# Designing a minibinder for Staphylococcus aureus D-ribose pyranase

The surface this binder covers on D-ribose pyranase from Staphylococcus aureus is made of beta strands and neighbouring loops and helices, with a mix of hydrophobic and charged side chains. All structures and binding outcomes here come from computer models, and none is measured.

Target sequence: MKKSAVLNEHISKAIATIGHFDLLTINDAGMPIPNDHRRIDLAVTKNLPRFIDVLATVLEEMEIQKIYLAEEIKEHNPTQLQQIKQLISSEIEIIFIPHEEMKSNLAHPLNKGNIRTGETTPYSNIALESNVTF

Starting binder, 76 residues: SIEMRERLLEEAIKEYMKVYERLRELREEYKEAGNEDEEIEREIEELEVEKQILSRMISILFFGGSDMYVEFNRDN

In silico complex, binder last:
């Protein structure tokens, strides 16, 4: 019986290879994700898939210890911020950084995957920092 | 420099993992002592503080900014 929520082979591979402190990002359609082996482009059309649906699915299989969000989300997309907070467990640190820092770190050596969604609302980007439960 | 930050990041992660592993060992020892050994409890508390400091340093070294703002989701 299938117990995994993630059917996408590239996402499953990224999650399986993530070590403690490694990052996995989930991004809106406009995020300038590098065209390298870490790019996982799920976008079909505007808002398909939605950012929040991809996030919820990844979180069923990935243990995290922190998330990073653009500070700009607070003013420009409070609805998305609230939806993110509803998915994250109560002990998780939420770290806000400038959106430019989010973009500059998409190529960081500890970043193991950059997922692109069809999301069109602004600043819908998250970096998930992995925890290890052993 | 960027290279200095990356070196410091690697060192901070290594130190964090040493503290993390020591905490795991101490929590097992504490449980074996019936959760009543004050010396173990104090060491756990000190290492928990050190772990949090290292976690924050790692985030700063990742994203390079004094502009970082931290919340805990538990305050929703």
């Amino acid at each position: 019986m299938k117990k995994s929520a993630v059917l996408n082979e590239h996402i499953s591979k990224a999650i399986a290879t993530i070590g403690h402190f490694d990052l996995l990002t989930i991004n809106d359609a406009g995020m300038p994700i590098p065209n390298d082996h870490r790019r996982i482009d799920l976008a079909v059309t505007k808002n398909l898939p939605r950012f929040i649906d991809v996030l919820a699915t990844v979180l069923e299989e990935m243990e995290i210890q922190k998330i990073y969000l653009a500070e700009e989300i607070k003013e420009h997309n409070p609805t998305q911020l609230q939806q993110i907070k509803q998915l994250i467990s109560s002990e998780i640190e939420i770290i806000f950084i400038p959106h430019e820092e989010m973009k500059s770190n998409l190529a960081h050596p500890l970043n193991k995957g950059n997922i692109r969604t069809g999301e069109t609302t602004p600043y819908s980007n998250i970096a998930l920092e992995s925890n290890v439960t052993f | 420099s960027i290279e200095m930050r990356e070196r410091l990041l690697e060192e901070a992660i290594k130190e964090y993992m040493k503290v993390y592993e020591r905490l795991r060992e101490l929590r097992e020892e504490y449980k074996e002592a019936g959760n009543e050994d004050e010396e173990i409890e104090r060491e756990i508390e000190e290492l928990e503080v050190e772990k949090q400091i290292l976690s924050r340093m790692i985030s700063i070294l990742f994203f390079g900014g004094s502009d970082m703002y931290v919340e805990f989701n538990r305050d929703n």

Each trial alters the best binder so far, called the parent sequence. Changed residues always belong to the binder.

1. The starting binder has no reliable modelled position, so its contacts are unknown. Would histidine in place of Tyr16, in the first helix, and glycine in place of Asp67, in a loop, hurt how it sticks to the target? No, they should help, and both are kept. His16 rests against target Phe21, while Gly67 grazes target Glu71 and Phe96 through Pro98. Glycine's flexibility may let the loop settle, though either change could be responsible.

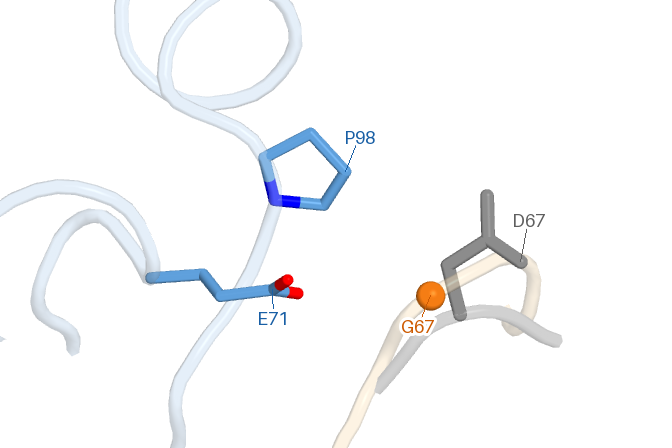
Glycine in place of Asp67 near target Glu71 and Pro98, with the old side chain gray, the new residue orange and target residues blue. Each close-up shows one of several predicted models, with close polar atoms joined by dashes; some don't hold up in repeat predictions, and the text doesn't count them.

2. Ile58, in the second helix, touches target Phe21. In the loops, Ser66 brushes target Pro98, and Asn73 hydrogen-bonds to the target backbone at Lys85, Ile88 and Ile92. Would you regret ordering phenylalanine in place of Ile58, methionine in place of Ser66 and leucine in place of Asn73? Not really; predicted binding is about the same, and the parent sequence stays. Met66 and Leu73 make no lasting contacts, but the binder shifts and Phe58 also reaches target Leu110 and Glu129. New hydrogen bonds from the first helix may offset the losses.

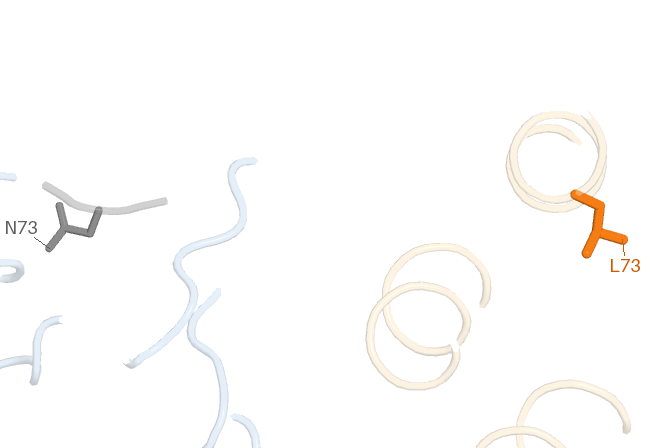
Leucine in place of Asn73, with the old binder overlaid on the new pose and no target residue near enough to draw.

3. On the binder's strand, Tyr69 lies against target Lys74 and Phe96, and Glu71 forms salt bridges with target Lys74 and Lys85. Do threonine in place of Tyr69 and valine in place of Glu71 undermine what the parent sequence does well? No, the variant is predicted to keep pace, though it is not adopted. Both positions lose their side-chain contacts but retain backbone hydrogen bonds to target Phe96 and Ile94, suggesting that strand pairing matters more here.

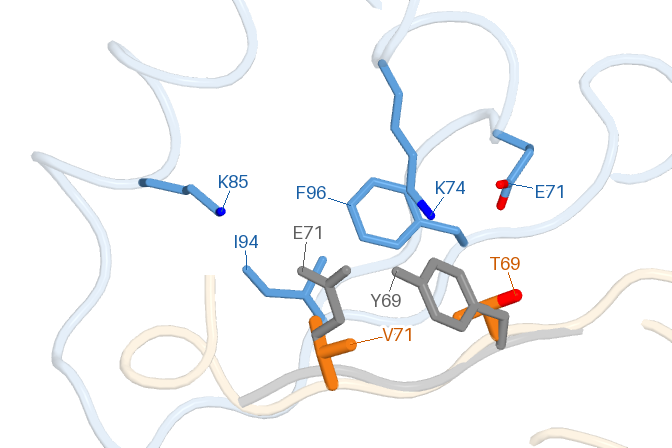
Valine in place of Glu71 and threonine in place of Tyr69, with target Glu71, Lys74, Lys85, Ile94 and Phe96.

4. His16 contacts target Phe21, and the strand's Phe72 leans on target Glu93. What consequence do glutamate in place of His16 and lysine in place of Phe72 have? Predicted binding becomes weaker, so the pair is dropped. Glu16 still meets target Phe21, Lys72 only skims target Ile92, and binder Asn73 loses some packing. A negative charge beside an aromatic ring may be the cost.

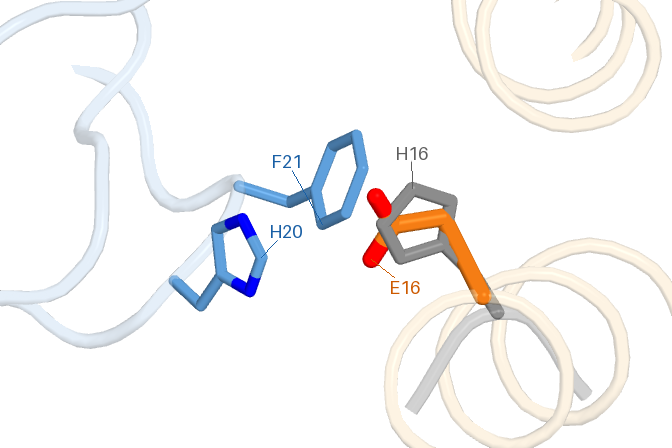
Glutamate in place of His16, with target His20 and Phe21.

5. Ile58 sits against target Phe21, and Ser66 just reaches target Pro98. With tyrosine in place of Ile58 and valine in place of Ser66, is the binder tighter or looser than the parent sequence? Far looser, by prediction, and it is discarded. No dependable pose emerges, so contacts cannot explain why. Since phenylalanine is tolerated at 58, a buried hydroxyl or a branched residue in the loop may be to blame.

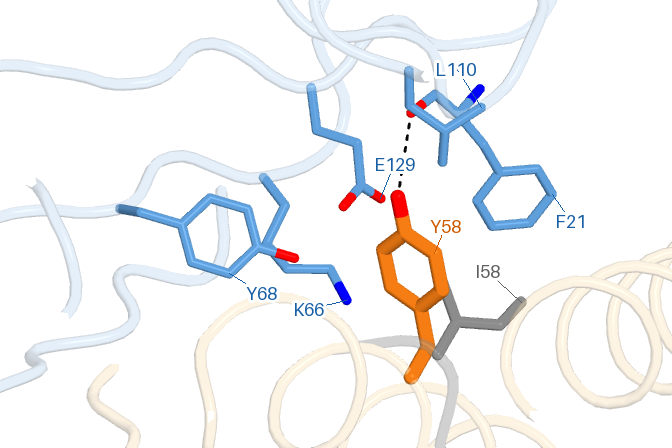
Tyrosine in place of Ile58, with target Phe21, Lys66, Tyr68, Leu110 and Glu129.

6. Tyr20, in the first helix, covers target Val132 and Phe134, while loop residue Arg74 grazes target Ser90. Would valine in place of Tyr20 and histidine in place of Arg74 hurt binding? No, no real effect is expected, and the parent sequence stands. Val20 loses steady contact, while His74 settles against target Ser90. Gains and losses elsewhere may cancel.

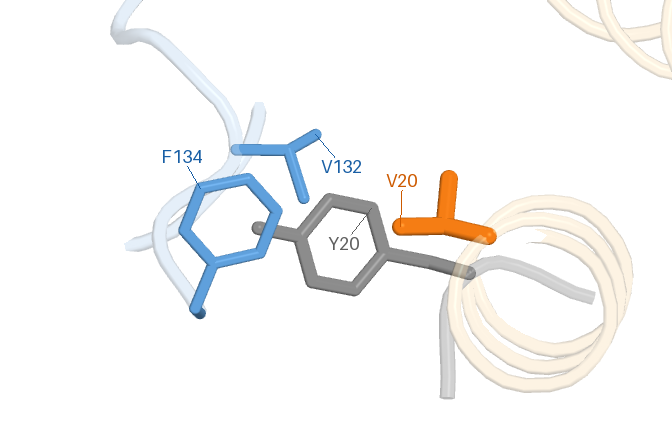
Valine in place of Tyr20, with target Val132 and Phe134.

7. In the second helix, Phe62 contacts target Leu23, His108 and Leu110, and Phe63 contacts target Leu23, Tyr68, Ile97 and Asn105. Would you regret ordering tyrosine in place of Phe62 and methionine in place of Phe63? Probably; modelled binding gets worse, and neither is kept. Tyr62 adds a hydrogen bond to the backbone of target Phe21, but Met63 loses target Leu23. The new bond may not repay poorer packing in this largely hydrophobic patch.

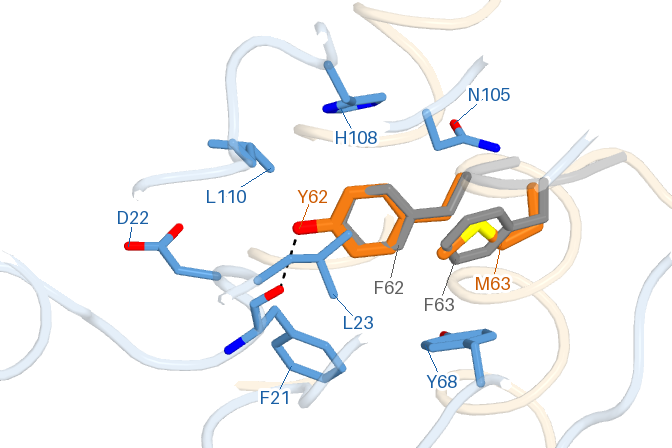
Tyrosine in place of Phe62 and methionine in place of Phe63, with target residues including Phe21, Leu23, Tyr68 and His108.

8. Phe62 occupies that same patch, and binder Glu71 pairs with the backbone of target Ile94 besides making its salt bridges. Do methionine in place of Phe62 and tryptophan in place of Glu71 undermine the parent sequence? Yes, predicted binding slips slightly, so both are set aside. Met62 loses target Leu110. Trp71 lies against target Glu71 and Phe96, but the salt bridges disappear, as do the backbone bonds from binder positions 69 and 71. The bulky ring may disturb strand pairing.

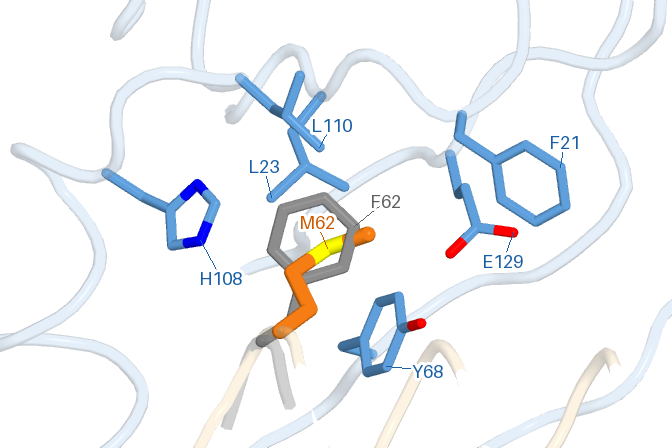
Methionine in place of Phe62, with target residues including Leu23, His108 and Leu110.

9. Tyr20 meets target Val132 and Phe134, Phe62 meets target Leu23, His108 and Leu110, and the terminal Asn76 brushes target Lys85 and Gln86. What follows from leucine in place of Tyr20, isoleucine in place of Phe62 and glutamine in place of Asn76? Computed binding becomes stronger, and all three carry forward. Leu20 grazes target His20, Ile62 retains target His108 and Leu110, and Gln76 has no stable partner. These sparser contacts do not explain the gain.

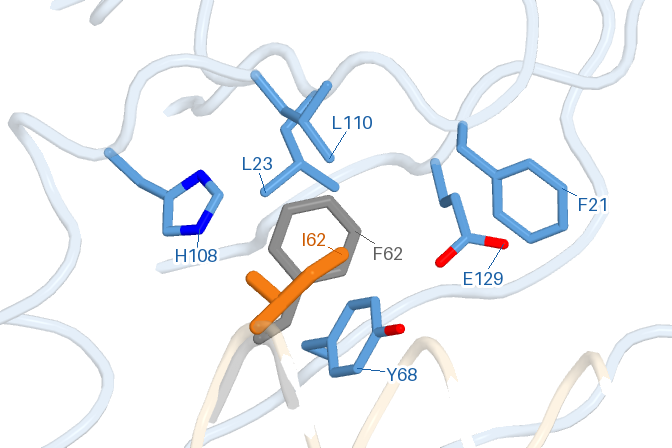
Isoleucine in place of Phe62, with target residues including Leu23, His108 and Leu110.

10. Ile13 and Ile58, one on each helix, both touch target Phe21. With methionine in place of Ile13 and valine in place of Ile58, is the binder tighter or looser? Tighter, the models predict, and this becomes the parent sequence. Both still touch target Phe21, Met13 also reaches target Leu110, and binder Ser55 gains a hydrogen bond to target Glu93. A longer, flexible side chain paired with a smaller one may fit better around the ring.

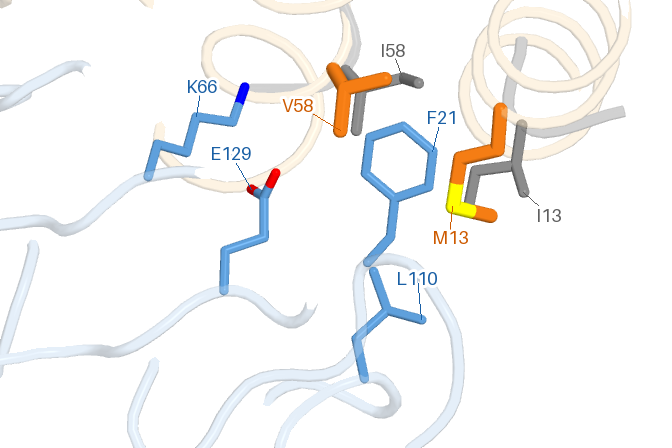
Methionine in place of Ile13 and valine in place of Ile58, with target Phe21, Lys66, Leu110 and Glu129.

11. His16 rests on target Phe21, and Tyr69 on target Lys74 and Phe96. Would tyrosine in place of His16 and glutamate in place of Tyr69 hurt binding? No, little effect is predicted, and the parent sequence remains. Tyr16 adds contact with target His20, and Glu69 forms a salt bridge with target Lys74. Lost packing on target Phe96 and Val132 may balance these gains.

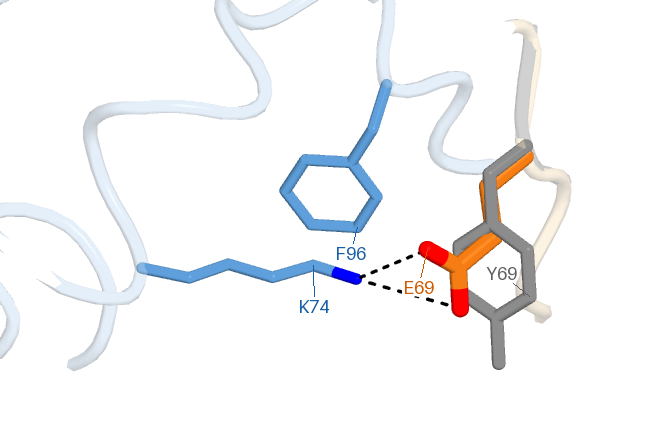
Glutamate in place of Tyr69, with target Lys74 and Phe96.

12. Tyr69 still lies on target Lys74 and Phe96, and Arg74 now shares a backbone hydrogen bond with target Ser90. Would you regret ordering threonine in place of Tyr69 and serine in place of Arg74? No, predicted binding improves slightly, and both are kept. Thr69 retains only the backbone bond to target Phe96, and Ser74 lightly touches target Ser90. The contacts offer no clear reason, although threonine's preference for strands may contribute.

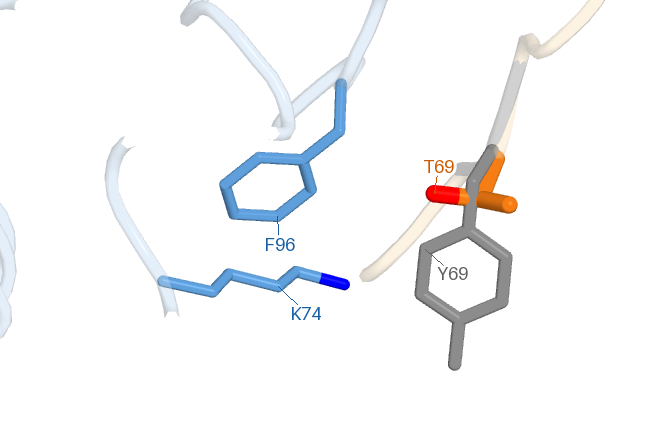
Threonine in place of Tyr69, with target Lys74 and Phe96.

13. In the first helix, Lys14 has no consistent target partner, while His16 touches target Phe21. Do alanine in place of Lys14 and tyrosine in place of His16 undermine the parent sequence? No, modelled binding keeps pace, but the pair is not adopted. Ala14 also lacks a partner, and Tyr16 adds target His20. Binder Met13 loses target Leu110, perhaps cancelling that gain.

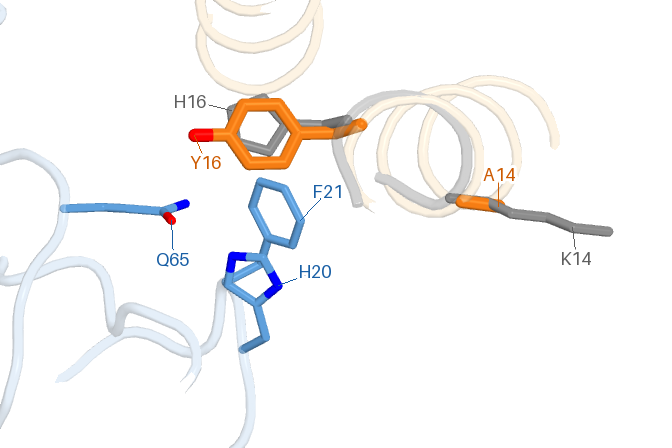
Tyrosine in place of His16 and alanine in place of Lys14, with target His20, Phe21 and Gln65.

14. His16 contacts target Phe21, and Phe72 contacts target Glu93. What consequence do tyrosine in place of His16 and lysine in place of Phe72 have? Binding is predicted to strengthen, and both are kept. Tyr16 spans target His20 and Phe21, while Lys72 skims target Glu91 and Ile92. Broader packing and a positive charge near acidic residues may cooperate, but each change also appears in trials without a gain, so neither earns sole credit.

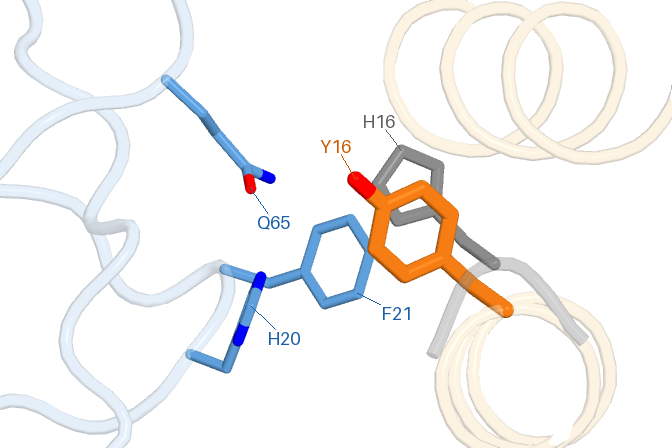
Tyrosine in place of His16, with target His20, Phe21 and Gln65.

Trial 14 gives the best design overall, predicted to bind far better than the start, with moderate confidence in its modelled interface.

Final sequence: SIEMRERLLEEAMKEYMKVLERLRELREEYKEAGNEDEEIEREIEELEVEKQILSRMVSILIFGGSGMTVEKNSDQ

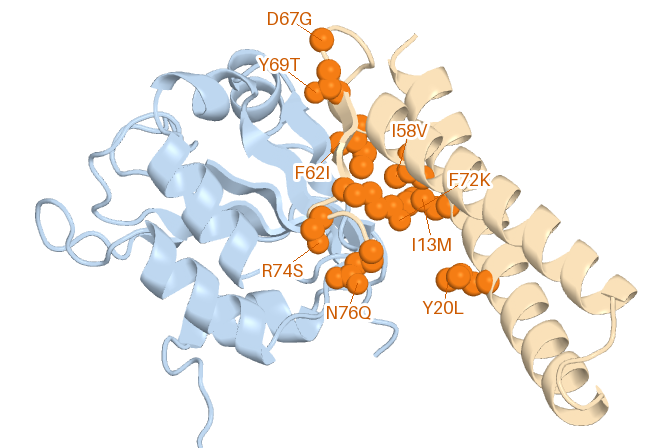
The final complex, with the target pale blue, the binder pale orange and side chains that differ from the start as orange spheres.

For this target, the predictions favor hydrophobic cover around its Phe21 and Leu110, supplied by binder Met13, aromatic Tyr16, and compact Val58 and Ile62. Binder Phe63 sets a ring against target Leu23, Tyr68 and Ile97. Polar side chains complete that face: binder Ser55 and Ser59 bond to target Lys66, and binder Gln52 and Arg56 engage target Glu93.

They also favor backbone pairing from binder positions 69 and 71 to target Phe96 and Ile94, which tolerates several side chains, with glycine at 67 in the preceding loop. Be wary of glutamate at binder position 16, tyrosine at 58 or 62, methionine at 62 or 63, valine at 66 and tryptophan at 71. Each appears only in a variant predicted to bind less well, though none is tested alone.